Researcher: The site on the flagellar secretion chaperone FliS, from Paenibacillaceae, mixes oily side chains with charged ones. How does a binder cover the first kind without stranding the second away from water? I start with a 94-residue minibinder.

Target: MLSSPLQKYQQSSVKTASPGQLVVMLYDGAIRFVKQGIEAIEHGHIEQANTSLIKAQNVVNELMVTLNFDYPIAAELVRIYEYMIHLLITSNTKKDREPAAEALSYLIDLRESWASIAKPKTSSTTTGMEVRG

Starting binder: MKSEKERIKEEKEKVKMIEFIEQFKEALENLFNRYEDKFSEEDKEELKRLFSIIEDIASDVEDSPPNELYKEDVRAFYKSVIKQFKIILKALNR

Modelled complex:
Amino acid sequence: MLSSPLQKYQQSSVKTASPGQLVVMLYDGAIRFVKQGIEAIEHGHIEQANTSLIKAQNVVNELMVTLNFDYPIAAELVRIYEYMIHLLITSNTKKDREPAAEALSYLIDLRESWASIAKPKTSSTTTGMEVRG
Amino acid sequence: MKSEKERIKEEKEKVKMIEFIEQFKEALENLFNRYEDKFSEEDKEELKRLFSIIEDIASDVEDSPPNELYKEDVRAFYKSVIKQFKIILKALNR
């Protein structure tokens, strides 16, 4: 289910996304799904919470699988991703928004860090709106 | 009342957390030594402060019962880890 839509999206975007931009796009996807999961928990929408948090877990797994181990701190980043997956699972199992909110805060901080180094001088401003190239 | 299975699960989670903290401390030491030339003096001072926080948290985690550790120390640990990660990523970029 998730693989088909994500795969089609990646194929249609390939010509406009650098590897760093793809990482930022994955973070943005994970952030969106976590926010949806938190909202679903707050409103008692258990099935939607389950779906959204599983999608978030899948995106974090994708970040981990696509990680370039040439980065000097790749192994450490994997451990951070594993902890975030643990938080999302815990949130979903207990239907408790607080572990998901913690994971969300880390995703936002990491997303900003990756955006700053993907194209540190210029590129972080219009990645999804790059029509001029 | 906690079951025997719940107690075993909590102990396993504590052991995993301790192992991760130690692995992370070793990885940070190696990164700091390996890339020392990439860090400004301000970065080095901040990394040393954050590492000291990690060491204090590791001690607290080691001394805590599995069921009482938990959220405050673990959250503080990961907040420090994220701050260190941000400094390292920025430095390795230039």
């Amino acid at each position: 289910m998730l693989s088909s839509p994500l795969q089609k999206y990646q194929q249609s975007s390939v010509k406009t996304a650098s590897p760093g931009q793809l990482v930022v796009m994955l973070y943005d996807g994970a952030i969106r799904f976590v926010k949806q999961g938190i909202e679903a928990i707050e409103h008692g929408h258990i099935e939607q919470a389950n779906t959204s948090l599983i999608k978030a877990q899948n995106v974090v797994n994708e970040l981990m699988v696509t990680l370039n181990f040439d980065y000097p701190i790749a192994a450490e980043l994997v451990r951070i991703y594993e902890y975030m997956i643990h938080l999302l699972i815990t949130s979903n199992t207990k239907k408790d928004r607080e572990p998901a909110a913690e994971a969300l805060s880390y995703l936002i901080d990491l997303r900003e860090s990756w955006a700053s180094i993907a194209k540190p001088k210029t590129s972080s401003t219009t990645t999804g709106m790059e029509v001029r190239g | 009342m906690k079951s025997e299975k719940e107690r075993i699960k909590e102990e396993k989670e504590k052991v995993k957390m301790i192992e991760f903290i130690e692995q992370f401390k070793e990885a940070l030491e190696n990164l700091f030594n390996r890339y020392e030339d990439k860090f400004s003096e301000e970065d080095k001072e901040e990394l040393k402060r954050l590492f000291s926080i990690i060491e204090d948290i590791a001690s607290d985690v080691e001394d805590s019962p599995p069921n009482e550790l938990y959220k405050e120390d673990v959250r503080a640990f990961y907040k420090s880890v994220i701050k260190q990660f941000k400094i390292i990523l920025k430095a390795l970029n230039r």

Modeller: Every structure and binding effect here is a computed prediction, with nothing measured in a laboratory. The binder's third helix lies along the target's Ile73, Ile80, Tyr83, Tyr106 and Leu110, while its first helix faces the target's Pro72, Glu76 and Arg79. Each candidate alters the binder and is compared with the working design, the best so far.

Researcher: I only want substitutions that improve binding. Does Lys79Leu qualify?

Modeller: It doesn't; predicted binding falls sharply. Binder Lys79 only grazes the target's Tyr106, yet with leucine the complex has no reliable placement. Such a light contact doesn't explain the loss.

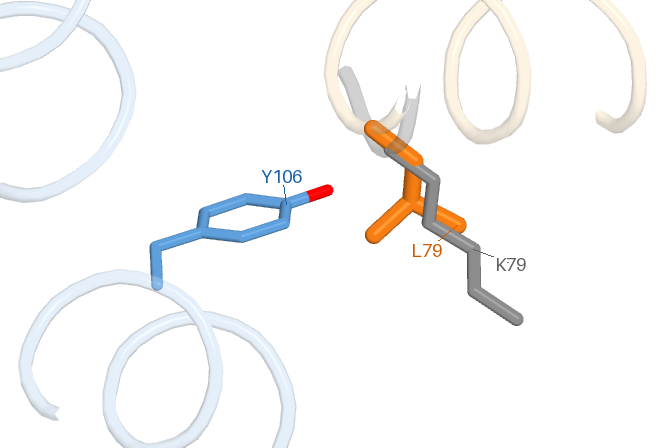
Lys79Leu near target Tyr106, with the old side chain gray, the new one orange and target residues blue. Here and below, any dashes link polar atoms that lie close in one sampled model; the discussion ignores those that don't recur across predictions.

Researcher: After Leu89Arg, does binding go down?

Modeller: Yes, predicted binding drops steeply. Leu89 rests against the target's Ile73 and Ile117, and with arginine no dependable arrangement emerges. A long, charged side chain probably suits that oily patch poorly.

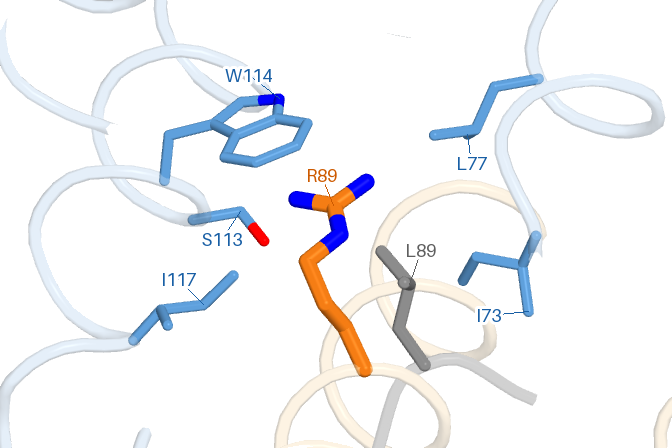
Leu89Arg with target Ile73, Leu77, Ser113, Trp114 and Ile117.

Researcher: What does Arg75Glu + Lys79Pro do to the strength of the complex?

Modeller: It weakens it in the prediction, and the docking becomes uncertain. Binder Arg75 forms a salt bridge with the target's Glu102, which glutamate would be expected to repel. Proline, replacing the lysine beside target Tyr106, tends to disrupt helices. Either could be responsible.

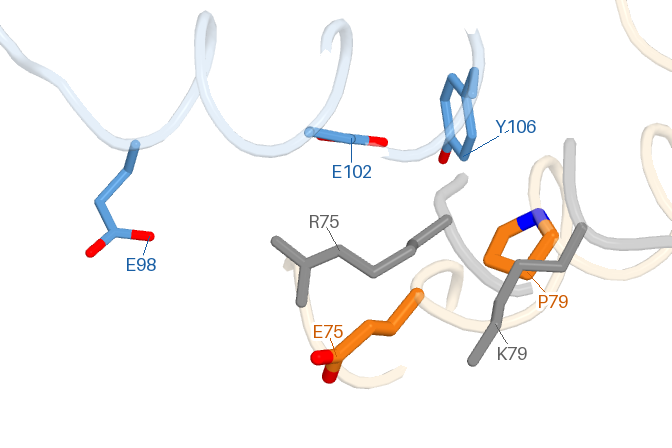
Arg75Glu + Lys79Pro with target Glu98, Glu102 and Tyr106.

Researcher: Is Ala27Ser enhancing, neutral or detrimental?

Modeller: Strongly enhancing, as modelled. Ala27, on the first helix, simply touches the target's Glu76, whereas serine hydrogen-bonds to it. A hydroxyl probably gives that carboxylate a partner while adding little bulk. Binder Phe20 and Gln23 also reach Glu76, and binder Lys86 pairs with target Glu112, although Leu31 and Leu89 leave target Ile73. This becomes the working design.

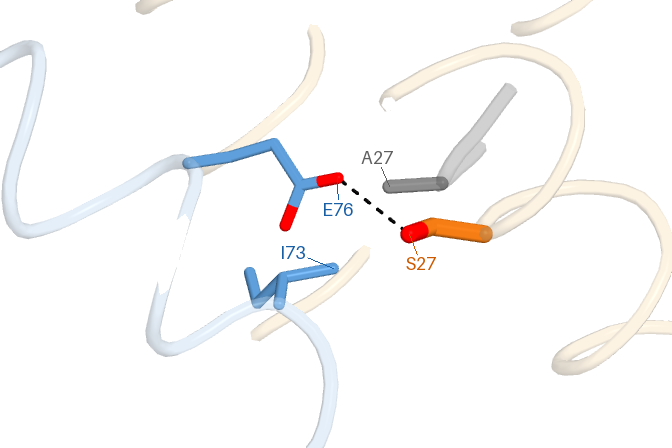
Ala27Ser with target Ile73 and Glu76, the old binder laid onto the new pose.

Researcher: True or false: Lys16Tyr + Val74Ile would boost affinity.

Modeller: False; predicted affinity stays about level. Position 16 keeps its hydrogen bond to the target's Arg79, which involves backbone and so may tolerate a different side chain. Ile74 makes lighter contact with target Tyr83 than valine does. Neither substitution is kept.

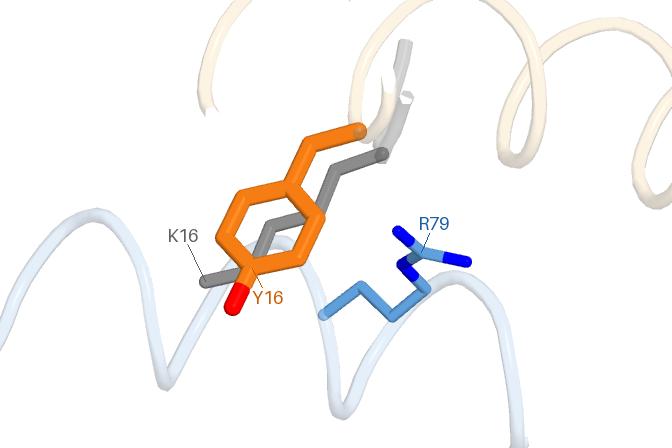
Lys16Tyr beside target Arg79.

Researcher: Does Ile88Leu qualify as an improvement?

Modeller: No, predicted binding is much weaker. Both isomers touch the target's Ile73, but binder Phe20 and Gln23 lose target Glu76, and the salt bridge from Lys86 disappears. Moving the side chain's branch point may nudge the helices out of their fit.

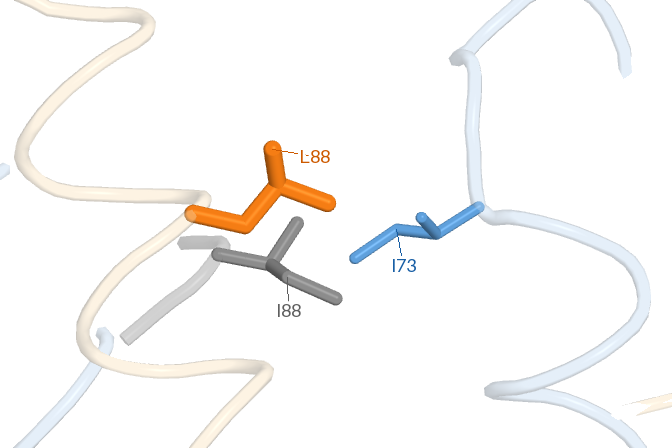
Ile88Leu against target Ile73.

Researcher: Does binding fall with Leu89Glu?

Modeller: Yes, by a large predicted margin. In the working design, Leu89 nestles among the target's Tyr71, Ser113 and Trp114; glutamate leaves the binder without a trustworthy position. Since both charges fare badly here, I infer that this spot favors a nonpolar side chain.

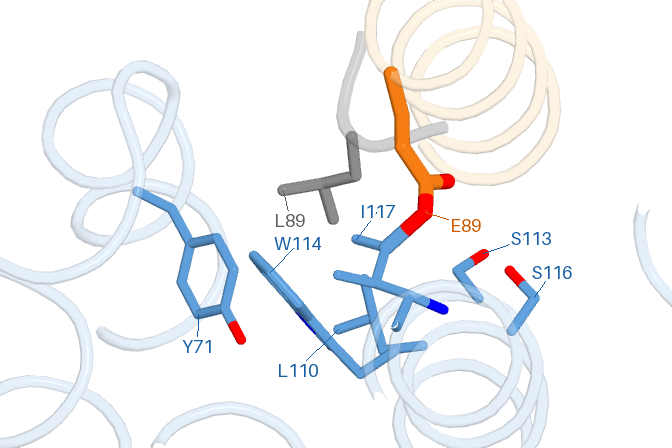
Leu89Glu with target Tyr71, Leu110, Ser113, Trp114, Ser116 and Ile117.

Researcher: How does Ser27Lys affect the complex?

Modeller: It greatly weakens the modelled complex. Lysine touches the target's Glu76, but forms no salt bridge to replace serine's hydrogen bond. The binder shifts, its Phe20 and Gln23 leaving Glu76 and its Leu31 leaving target Pro72, though its Lys79 pairs with target Asp109. Lysine seems too long for the space, despite its complementary charge.

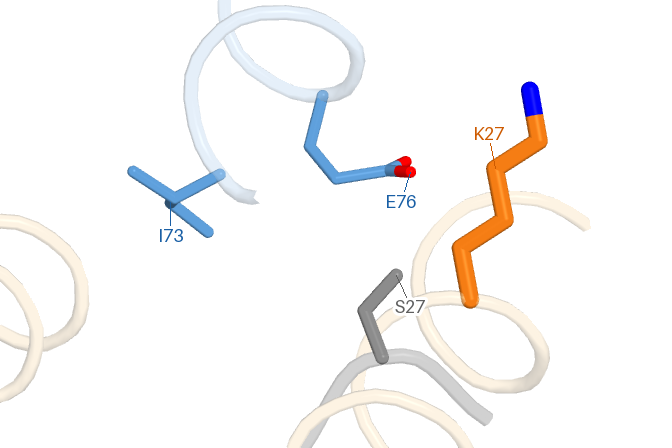
Ser27Lys with target Ile73 and Glu76.

Researcher: How would you classify Glu19Tyr + Arg75Glu?

Modeller: As strongly detrimental in the prediction, with no convincing docked structure. Binder Glu19 only brushes the target's Arg79, while Arg75 supplies the salt bridge to target Glu102. Charge repulsion is again plausible, but the tyrosine's share can't be separated out.

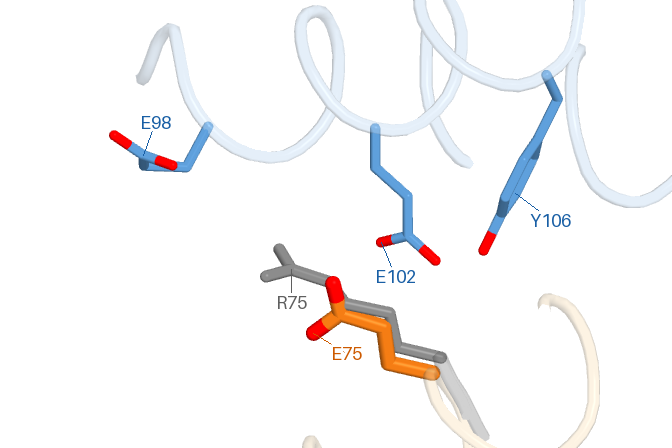
Arg75Glu with target Glu98, Glu102 and Tyr106.

Researcher: True or false: Ser27Tyr would raise affinity.

Modeller: False; predicted affinity falls a long way. Tyrosine hydrogen-bonds to the backbone of target Ile73 and merely leans against Glu76. The binder shifts, shedding the same Glu76 and Pro72 contacts as with lysine. Position 27 apparently needs a small side chain as well as a hydrogen-bond donor.

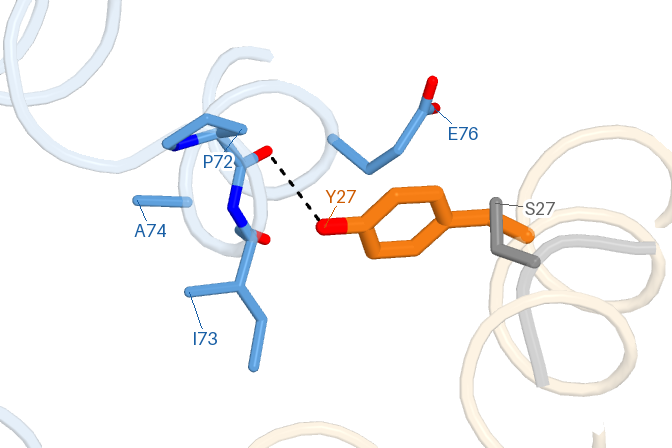
Ser27Tyr with target Pro72, Ile73, Ala74 and Glu76.

Researcher: Does Glu19Ala + Val74Ile make the cut?

Modeller: It doesn't; computed binding is far weaker. Alanine gives up the faint contact with target Arg79, Ile74 still meets target Tyr83, and binder Phe20 and Gln23 slip off target Glu76. Val74Ile also appears in the neutral pair, which casts suspicion on Glu19Ala, but neither is tried alone.

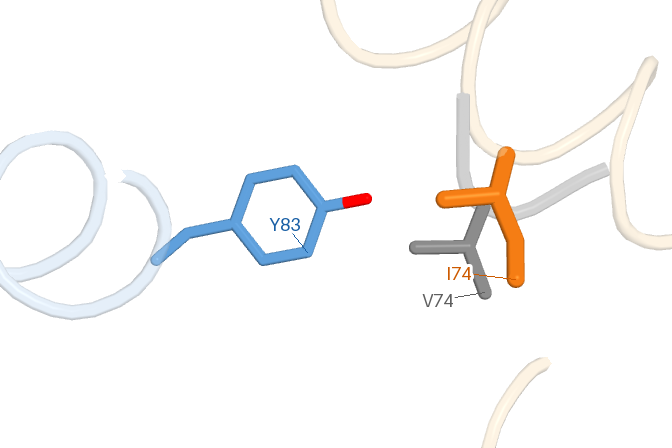
Val74Ile beside target Tyr83.

Researcher: With Leu31His, does binding go down?

Modeller: Yes, predicted binding declines. Histidine keeps leucine's contact with target Pro72, reaches Ile73, and hydrogen-bonds to Glu76 and the Pro72 backbone. However, binder Phe20, Gln23 and Phe85 all lose Glu76. The new bonds may not repay that disturbance and the cost of taking a polar ring out of water.

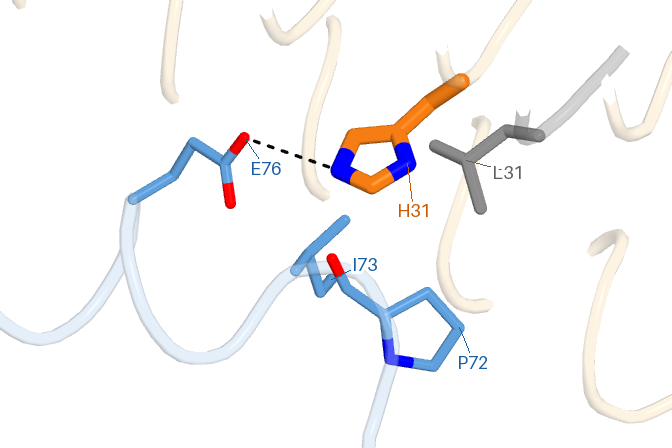
Leu31His with target Pro72, Ile73 and Glu76.

Researcher: What does Phe85Ile do to the strength of the complex?

Modeller: It strengthens it, by prediction. Isoleucine keeps the target's Ile73, Leu77 and Ile80, while giving up the ring's contacts with Glu76 and Leu110. Binder Ile82 now reaches target Ile80, and Leu89 regains Ile73, although Asn93 loses a hydrogen bond to target Tyr71. A smaller hydrophobic residue may let its neighbors settle closer. The working design now carries Ala27Ser + Phe85Ile.

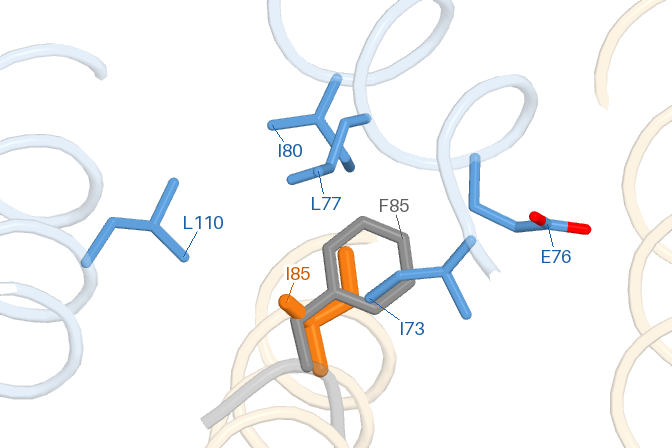
Phe85Ile with target Ile73, Glu76, Leu77, Ile80 and Leu110.

Researcher: Enhancing, neutral or detrimental: Arg75Lys?

Modeller: Detrimental, as computed. Arg75 now touches the target's Glu102 without a salt bridge, and lysine does likewise. Binder Ile85 loses target Leu77, while Asn93 recovers its bond to Tyr71. With charge and local contact preserved, there is no clear cause.

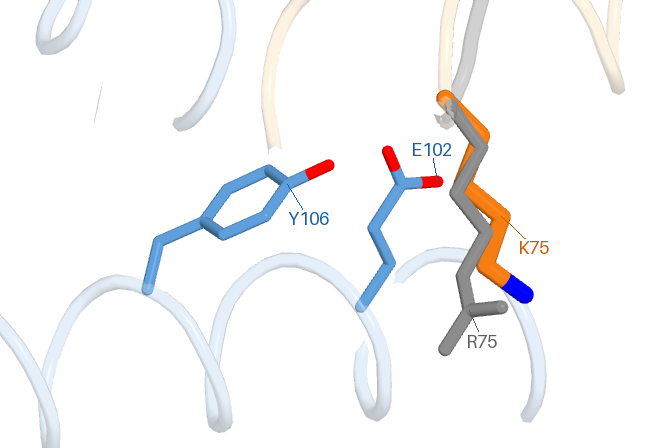
Arg75Lys with target Glu102 and Tyr106.

Researcher: True or false: Ile82Val would improve affinity.

Modeller: False; predicted affinity goes down. Valine, one carbon smaller, retains the target's Ile80, Tyr106 and Leu110 but no longer reaches Asp109. On the first helix, Phe20 leaves target Glu76 while Phe24 gains Arg79 and Ile80, so the effect seems to spread beyond the substituted site.

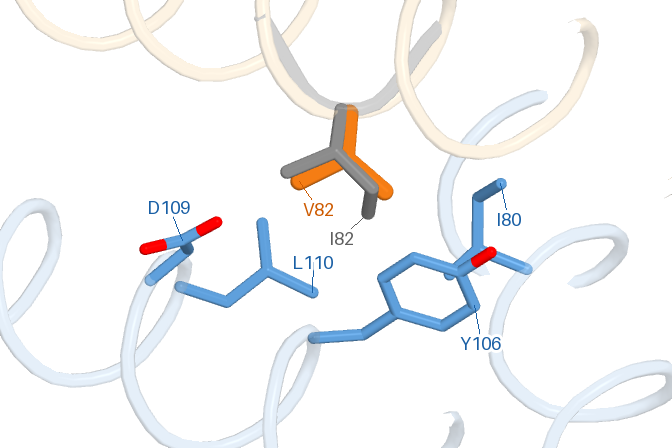
Ile82Val with target Ile80, Tyr106, Asp109 and Leu110.

Researcher: Does Ile21Ala + Ile82Val qualify as a gain?

Modeller: It does; predicted binding goes up. Val82 makes the same contacts as when tried alone, and position 21 has no lasting target contact with either side chain. Ile21Ala is what separates these candidates, so it may act through the binder's own packing, though it is never tried by itself. The contacts don't explain the gain: binder Leu31 leaves target Pro72, Tyr78 leaves Ile80, and binder Lys71 approaches the like-charged target Lys94. Both substitutions join the working design.

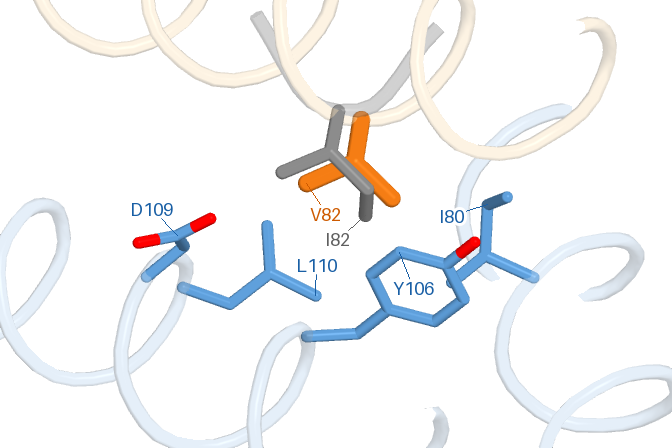
Ile82Val, from the paired candidate, with target Ile80, Tyr106, Asp109 and Leu110.

Researcher: Is binding lower after Lys5Glu?

Modeller: No, it stays about level in the prediction. Neither residue has a persistent target contact, so the charge reversal probably goes unfelt at the interface. Binder Tyr78 regains target Ile80, but the substitution isn't kept.

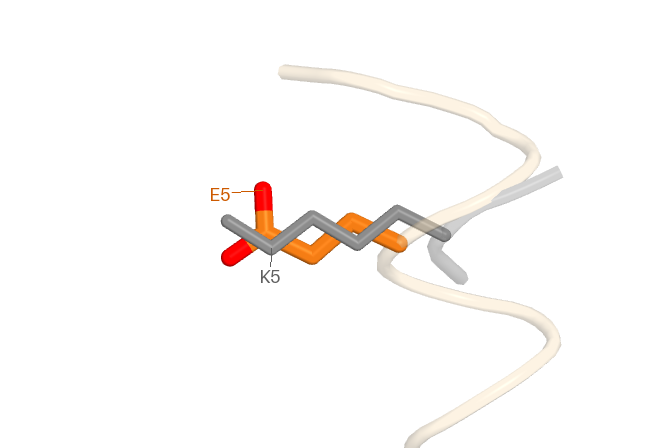
Lys5Glu, with no target residue near enough to draw.

Researcher: What does Arg75Lys do to the complex in this working design?

Modeller: Nothing notable is predicted, and arginine stays. Lysine keeps the contact with target Glu102 and adds a hydrogen bond to Tyr106 involving backbone. The same substitution costs binding in the earlier design, so its effect seems to depend on its surroundings.

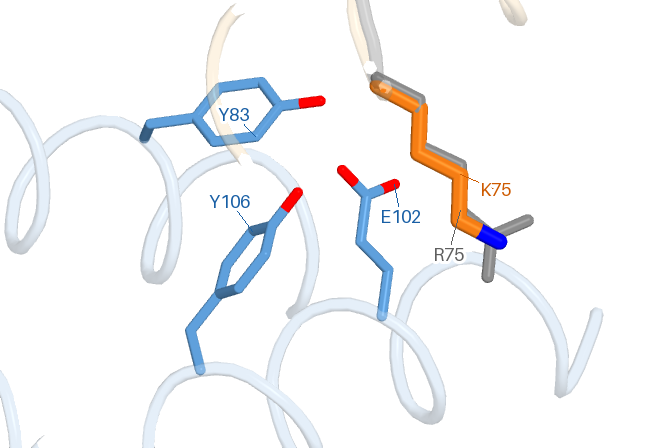
Arg75Lys with target Tyr83, Glu102 and Tyr106.

Researcher: How do you classify Tyr78Phe + Leu92Ala?

Modeller: Strongly detrimental by prediction, and the binder's placement becomes unreliable. Binder Tyr78 lies against the target's Tyr83, and Leu92 covers its Pro72. One substitution removes a hydroxyl and the other most of a hydrophobic side chain; either or both could matter.

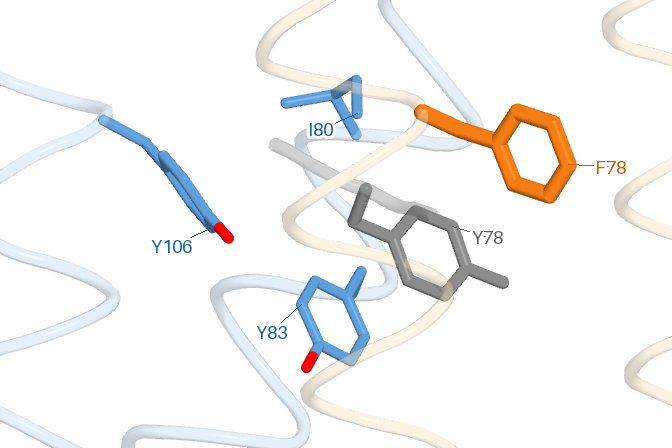
Tyr78Phe with target Ile80, Tyr83 and Tyr106, the variant laid onto the earlier design's pose.

Researcher: Which design comes out best overall?

Modeller: The one with Ile21Ala + Ala27Ser + Ile82Val + Phe85Ile. Its interface is confidently modelled, and its predicted binding is far better than the starting binder's.

Final binder: MKSEKERIKEEKEKVKMIEFAEQFKESLENLFNRYEDKFSEEDKEELKRLFSIIEDIASDVEDSPPNELYKEDVRAFYKSVVKQIKIILKALNR

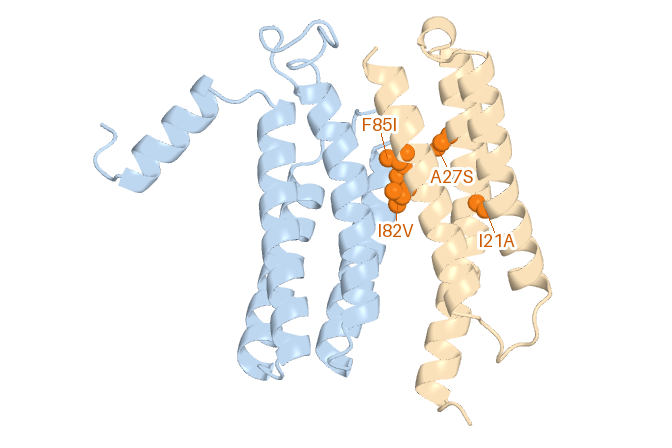
The whole final complex, with the target pale blue, the binder pale orange and side chains that differ from the start as orange spheres.

Researcher: So what does this target want from a binder?

Modeller: The predictions favor a closely fitted hydrophobic face on the third helix. Binder Val81, Val82 and Ile85 gather around target Ile80, Ile88 meets Ile73, Leu89 sits by Trp114 and Ile117, and Leu92 covers Pro72. Val74 and Tyr78 lie against target Tyr83. Shape matters: isoleucine is preferred to phenylalanine at 85 and to leucine at 88, while valine at 82 is favored only alongside Ala21.

Among polar contacts, they favor a small hydrogen-bond donor, serine, at binder position 27, facing target Glu76 with Phe20 and Phe24 alongside. The best design also keeps positive residues near the target's acids, with Arg75 beside Glu102 and Lys86 forming a salt bridge to Asp109.

They argue against long or bulky residues at binder position 27, either charge at 89, histidine at 31 and leucine at 79. Glutamate at 75 looks unfavorable too, though it appears only in pairs. Extra hydrogen bonds tend not to pay when they come at the expense of the fit around the target's Glu76.